User: How can a nanobody grip a sheet where greasy and charged side chains lie side by side? The target is bacterial ribosomal protein bS6.

Target: MRDYELVLLVSPDVGDEGFPATVERVSKFIQDRGGEIKNVDQWGRRRLAYQIRRFNEGFYAVTHFSLEPNEVRSLEGNLDLAEDILRHLVVRHEEVPPPPPRRERAPASAQADAPSGKE

Starting nanobody: EVQLVESGGGLVQPGGSLRLSCTTSTSYFFIYRTGWYRQAPGKQRELVASIRGSHSAYYADSMKGRFTISRDNARNTVFLEMNNLTTEDTAVYYCNARQIDEDLIISHYWGQGTQVTVSS

Here is the predicted structure of the unmutated complex.
Amino acid sequence: MRDYELVLLVSPDVGDEGFPATVERVSKFIQDRGGEIKNVDQWGRRRLAYQIRRFNEGFYAVTHFSLEPNEVRSLEGNLDLAEDILRHLVVRHEEVPPPPPRRERAPASAQADAPSGKE
Amino acid sequence: EVQLVESGGGLVQPGGSLRLSCTTSTSYFFIYRTGWYRQAPGKQRELVASIRGSHSAYYADSMKGRFTISRDNARNTVFLEMNNLTTEDTAVYYCNARQIDEDLIISHYWGQGTQVTVSS
């Protein structure tokens, strides 16, 4: 068992009533694989900086959960097939303080070092 | 770029209280986690508390019971209420925000810090 964060960008076509249902469906999938839901943060509808599959907005949710590491690929595969999920990301849940920012760019996963839409 | 504005630091007597504020400069982006960290002279930066949009909070073990983190999503502001302060709480307090964009890229932003000094 390890702790993870799941970020979901859900299609606006599900509507305000469908968004919680989509989040609950994913939570149930995690639980069916022996996982535990520790927190769900439903941020709701947000505008997108660019169009994704004809949509200019989507619903965001972040779920803190525990799951066996070998089941994470099954979760990601399930999310890849879901038509109502535009994007998803699973990352480790870290309680350790992040390092201070570096003056120089790190080569790895720090992709937002050039903020979009600001100059 | 997300800009963070910290306020509320200052000089306080032992046993006193302070409330720190951290306001983000834009509402377009998704900030799913905001945290307070501190760095005392000669020490490493350490987590004090963090909070999610759901208002779920996490505290470092040594801070439990004295400090409270909360957020006001309408004002894009996160608060740290510090009670029963001691000289050991003297440090620069930094706000950190974790942003996720629509491509689900995670970015970290830090404020410039606010000084908290506890002395008689």

Reply: It has to cover nonpolar patches while giving buried charges a partner. All structures and binding effects here are computed, not measured. Numbering runs sequentially along each chain, without an antibody scheme. Each step changes the best binder so far, the current lead.

User: True or false: R52F/H108Y is predicted to cost some binding.

Reply: False; it gains. In CDR2, F52 trades arginine's salt bridge to target E5 for packing against E5, N39, V62, T63 and H64, which may suit a ring. CDR3's Y108 keeps contact with target P98. The pose shifts, and both changes carry forward, sharing credit.

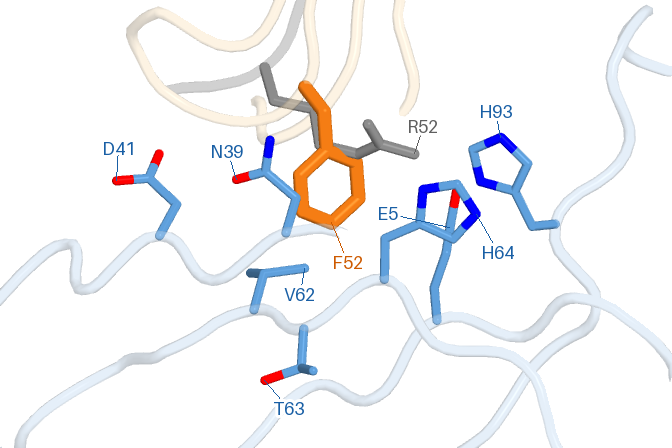
R52F near target E5, V62 and H64, with the old side chain gray, the new orange and target residues blue. Only one of the repeated predictions is pictured each time, with dashes for its possible hydrogen bonds; the discussion ignores those that don't recur across predictions.

User: Does I106R strengthen the modelled hold?

Reply: No, it gets far weaker, with no reliable pose. CDR3's I106 rests on target L89 and V91, and in this setting a charge probably suits that greasy patch poorly.

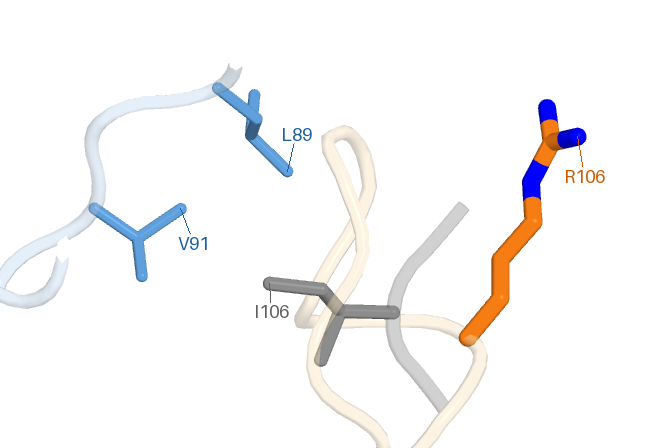
I106R overlaid on the earlier pose, beside target L89 and V91.

User: What is the predicted effect of S54T/I106R?

Reply: Negative, strongly. CDR2's S54 bonds to target D41 through its backbone, which threonine could preserve, but no dependable pose emerges. I106R alone already does comparable damage.

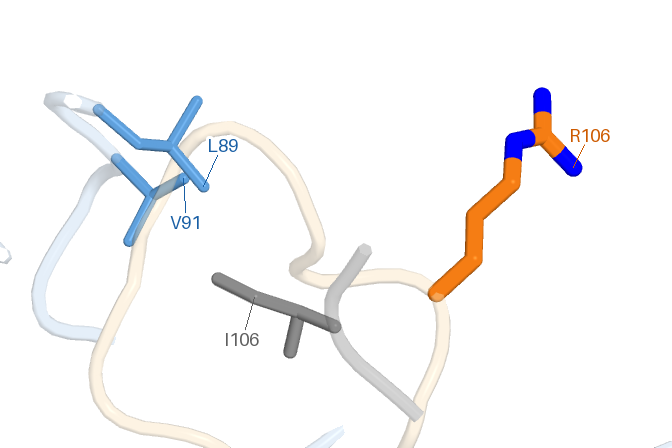
I106R on the earlier pose, by target L89 and V91.

User: Would you expect F29V/I31V/G53M/S54Y to loosen the hold?

Reply: No, the predicted hold is about unchanged. M53 packs against target W43 and Y54 against D41, Q42 and W43, but CDR1's smaller valines lose touch with target Y60 and W43. Gains and losses may cancel; the current lead stays.

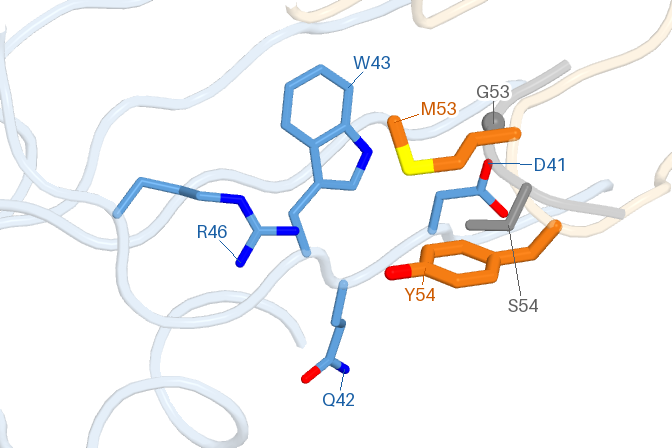
S54Y and G53M near target D41, Q42 and W43.

User: Label the prediction for Y32L/R33K/R98L/E102L: beneficial, detrimental or neutral.

Reply: Detrimental, with an uncertain pose. In the current lead, Y32 hydrogen-bonds to target E5, R33 and R98 form salt bridges with it, and E102 lies against target A49 and Y50. Disturbing those partners of E5 together plausibly hurts.

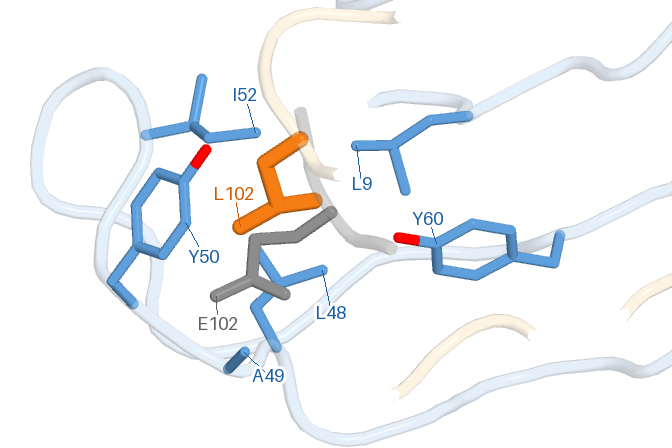
E102L near target A49, Y50 and Y60.

User: True or false: F30W/Y32L/I106R costs predicted binding.

Reply: True, and the placement becomes unreliable. F30 and Y32 both cover target W43 and V62. Leucine cannot make Y32's hydrogen bond to target E5, though I106R could account for the loss alone.

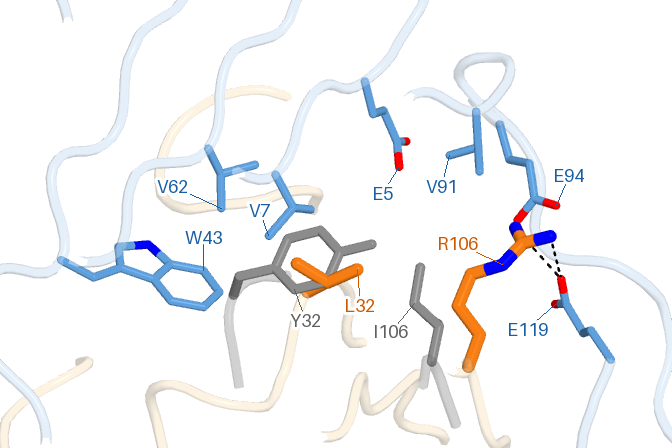
Y32L and I106R near target E5, V62 and V91.

User: Does F30W/S54T/E102R/D103N strengthen predicted binding?

Reply: Yes, and it becomes the current lead. T54 adds packing on target W43, yet W30 only grazes that residue, R102 loses contact with target Y50, and N103 gives up the salt bridge to target R87. These contacts don't explain the gain.

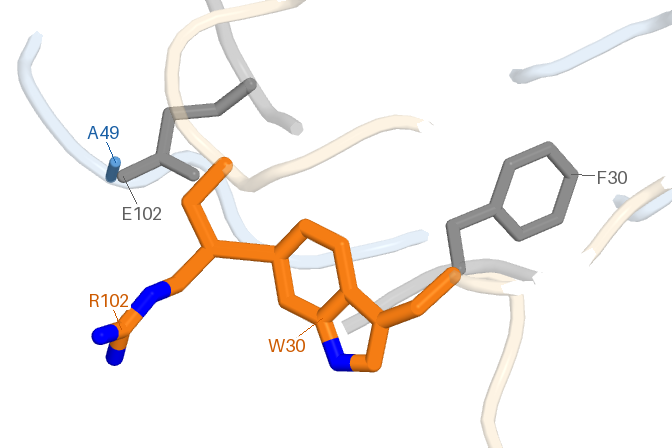
E102R and F30W near target A49, with the old binder overlaid on the new pose.

User: How does Y28N/R102P/L104K/Y109M affect modelled binding?

Reply: Negative, by a wide margin, with no trustworthy pose. Y28 and Y109 have no steady contacts to lose. Lysine puts charge where L104 meets target L9, Y60 and R87, and proline may distort CDR3 beside target A49.

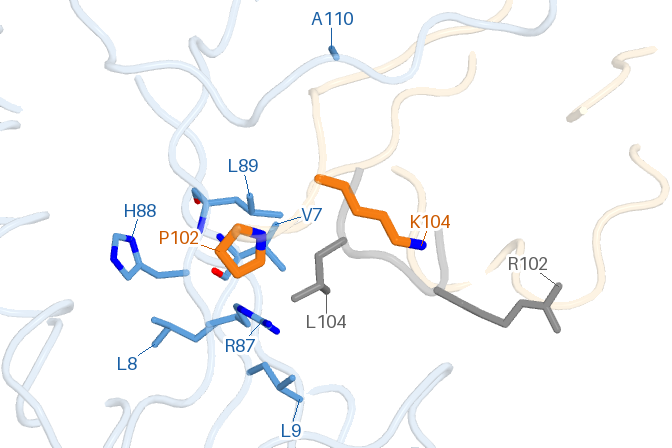
L104K and R102P on the earlier pose, near target L9, R87 and L89.

User: Would you expect I106R to loosen the current lead's hold?

Reply: Yes, the predicted hold loosens greatly, and no pose is convincing. I106 still covers target L89 and V91, and arginine apparently finds nothing to compensate here.

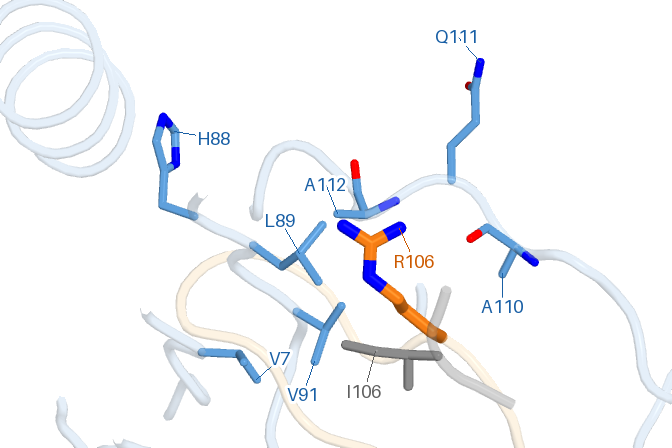
I106R placed on the earlier pose, near target L89 and V91.

User: Is R33K/I106R predicted to be beneficial, detrimental or neutral?

Reply: Severely detrimental, leaving the pose unresolved. CDR1's R33 pairs with target E5 and bonds to the backbone of E94 and E95. Lysine offers fewer hydrogen bonds, but I106R obscures its effect.

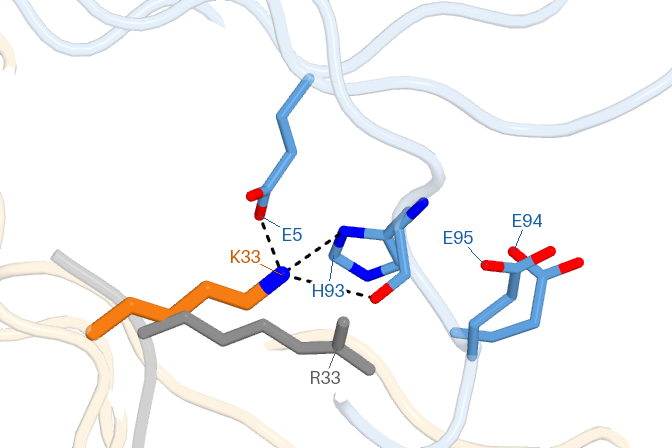
R33K near target E5, H93, E94 and E95.

User: True or false: I31N/Y32F/I105H/S107R sacrifices modelled binding.

Reply: True, a great deal, and the pose shifts. N31 still only brushes target W43, H105 reaches target Y50, and R107 finds no steady partner. F32 loses tyrosine's bond to target E5 and its packing on V7, W43 and V62, suggesting the hydroxyl helps seat the ring.

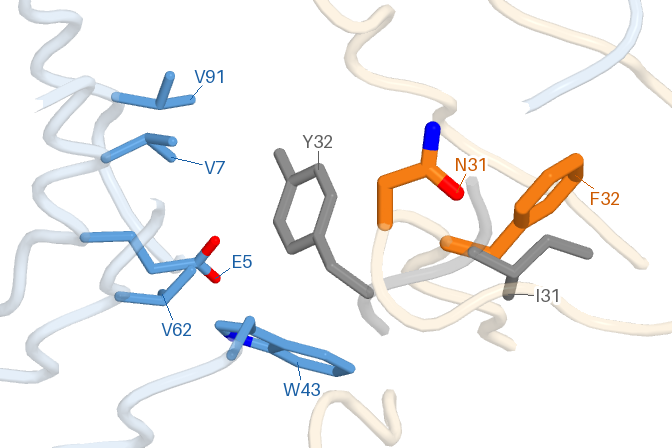
Y32F and I31N near target E5, W43 and V62.

User: Does F29K/G53R/Y58S strengthen the computed hold?

Reply: Yes, giving a new current lead. R53 packs on target W43 and forms a salt bridge with D41, despite the target's positive R46 nearby. That may outweigh the packing K29 loses on target W43, R46 and Y60, and S58 on H64.

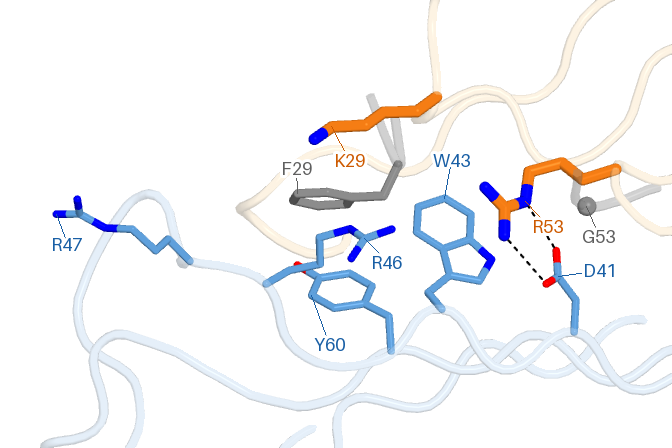
G53R and F29K near target D41, W43 and R46.

User: What is the computed effect of S58N/D101T/I105D/I106R?

Reply: Positive, so these carry forward. The pose shifts, and R106 keeps packing on target V91 while forming a salt bridge with E95. N58, T101 and D105 make only glancing contact. Arginine's value here seems to depend on reaching an acid, though no change is isolated.

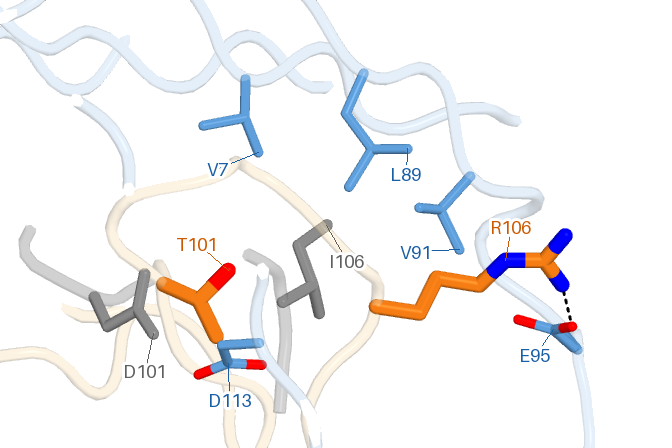
I106R and D101T near target V91, E95 and D113.

User: Would you expect Y32V/R53F/I100N/D105W to loosen the hold?

Reply: Yes, sharply in the prediction, with no credible pose. Y32 and I100 both cover target V7, W43 and V62, which small valine and polar asparagine probably cover poorly. F53 cannot pair with target D41, while D105 has little contact to lose.

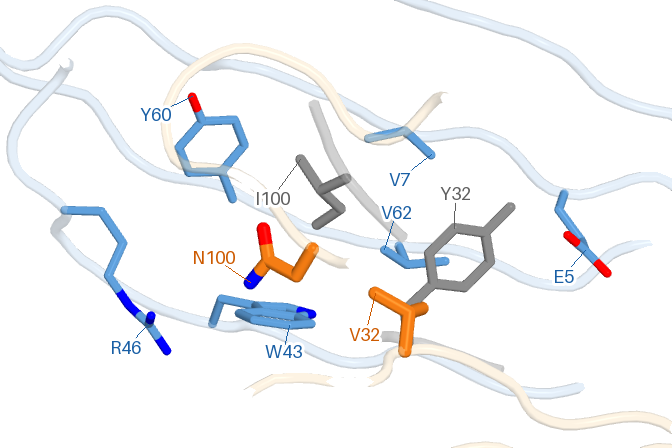
Y32V and I100N on the earlier pose, near target V7, W43 and V62.

User: Choose a predicted label for R102T: beneficial, detrimental or neutral.

Reply: Beneficial; this is now the current lead. Arginine lies against target A49 and Y50, whereas threonine nestles among L48, Y50 and I52, bonding to A49's backbone and, through its own backbone, to Y60. Binder N103 also gains a bond to target R87. A compact side chain with both methyl and hydroxyl seems to fit this loop.

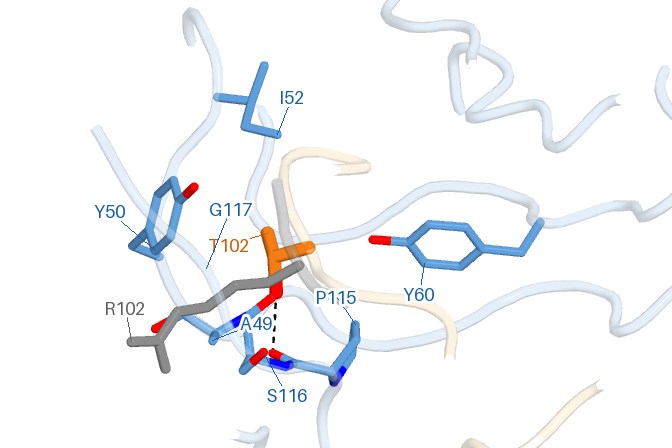
R102T near target A49, Y50, I52 and Y60.

User: True or false: R53Y/I100Y/T101S/T102S costs computed binding.

Reply: True, heavily. Y53 loses the salt bridge to target D41, S101 has no steady contact, and S102 only skims target A49 and Y60. The pose shifts as bulky Y100 bonds to target E5, perhaps displacing binder Y32 and R33, which lose their bonds to it.

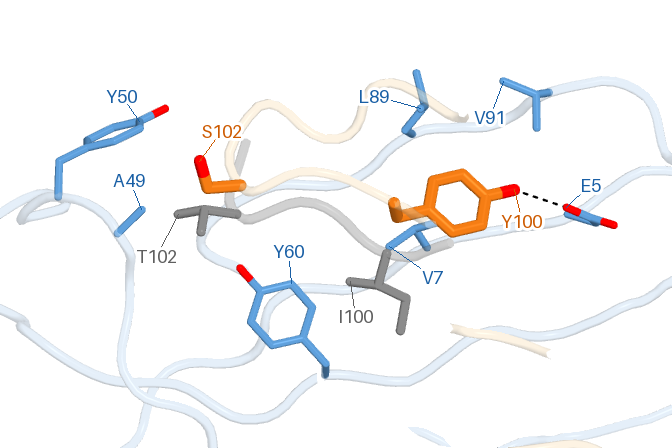
I100Y and T102S near target E5, V7, A49 and Y60.

User: Does F52L/T102L/D105G/S107G strengthen modelled binding?

Reply: No, it becomes much weaker, in a shifted pose. L52 leaves target E5, H64 and H93 for N39, and L102 leaves the loop for target V7, R87, H88 and L89. The glycines make no steady contact and may make CDR3 floppier.

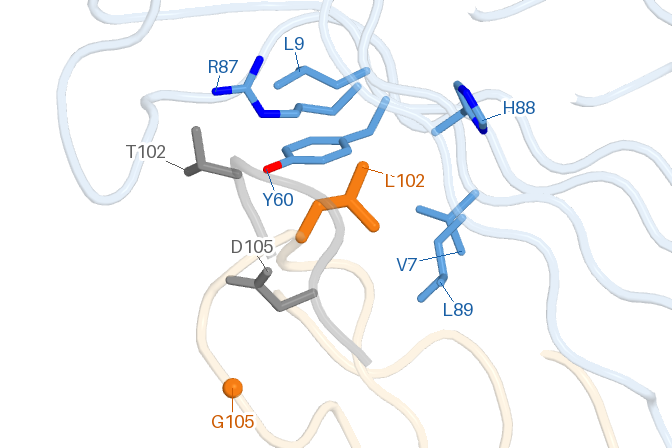
T102L and D105G near target V7, R87 and L89, with the old binder laid onto the new pose.

User: What is predicted for R53Y/S56R/I100V/T102V?

Reply: Negative, markedly, without a dependable pose. Y53 lacks the charge for target D41, R56 adds bulk where serine meets target N39, V100 offers less greasy surface, and V102 lacks a hydroxyl for target A49. Any could contribute.

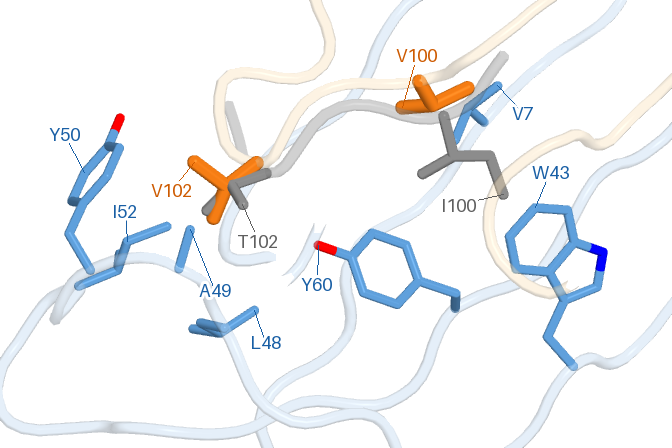
T102V and I100V near target V7, A49 and Y60.

User: Would you expect R33K to loosen the hold?

Reply: Yes, it is predicted to loosen. Lysine keeps the salt bridge to target E5 and the bond to H93's backbone, but loses the packing and hydrogen bond with H93's side chain. Arginine's broad, flat tip apparently supplies more than charge.

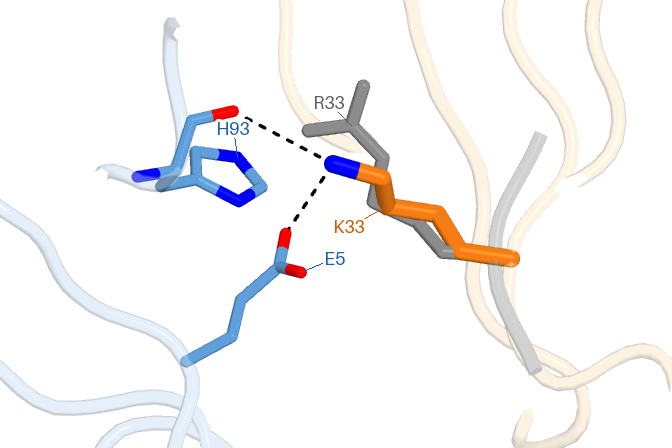
R33K beside target E5 and H93.

User: Which design comes out best, and what does this target want?

Reply: The design from the R102T step, with a confidently modelled interface and far better predicted binding than the start.

Final nanobody: EVQLVESGGGLVQPGGSLRLSCTTSTSYKWIYRTGWYRQAPGKQRELVASIFRTHSANYADSMKGRFTISRDNARNTVFLEMNNLTTEDTAVYYCNARQITTNLDRSYYWGQGTQVTVSS

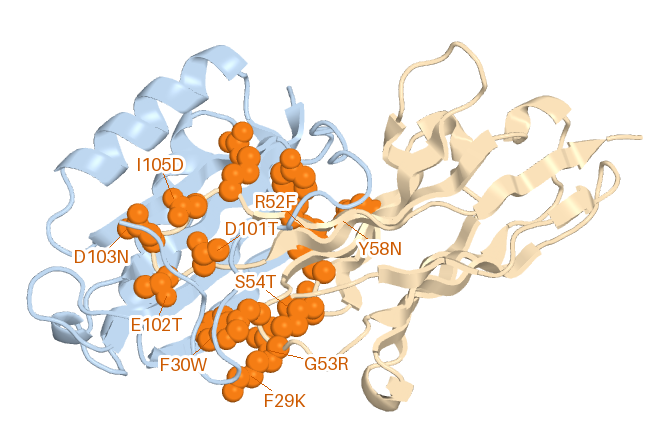
The final complex, with the target pale blue, the binder pale orange and changed side chains as orange spheres.

The predictions favor covering target V7, W43, Y60 and V62 with aromatic and aliphatic side chains, shared among binder W30, Y32, I100 and L104. Beside that patch, target E5 takes a hydroxyl from Y32 and positive charge from R33 and R98, with F52 packed alongside. At the edges, they favor arginine at binder 53 for target D41 and threonine at 102 for the loop around target A49. The clearest single-change evidence supports T102 and R33; most other preferences are inferred from grouped changes.

The predictions disfavor stripping E5 of its partners, resizing I100 or making it polar, and putting charge at 104. Arginine at 106 is favored only in a pose where it reaches target E95; otherwise isoleucine on target L89 and V91 fares better.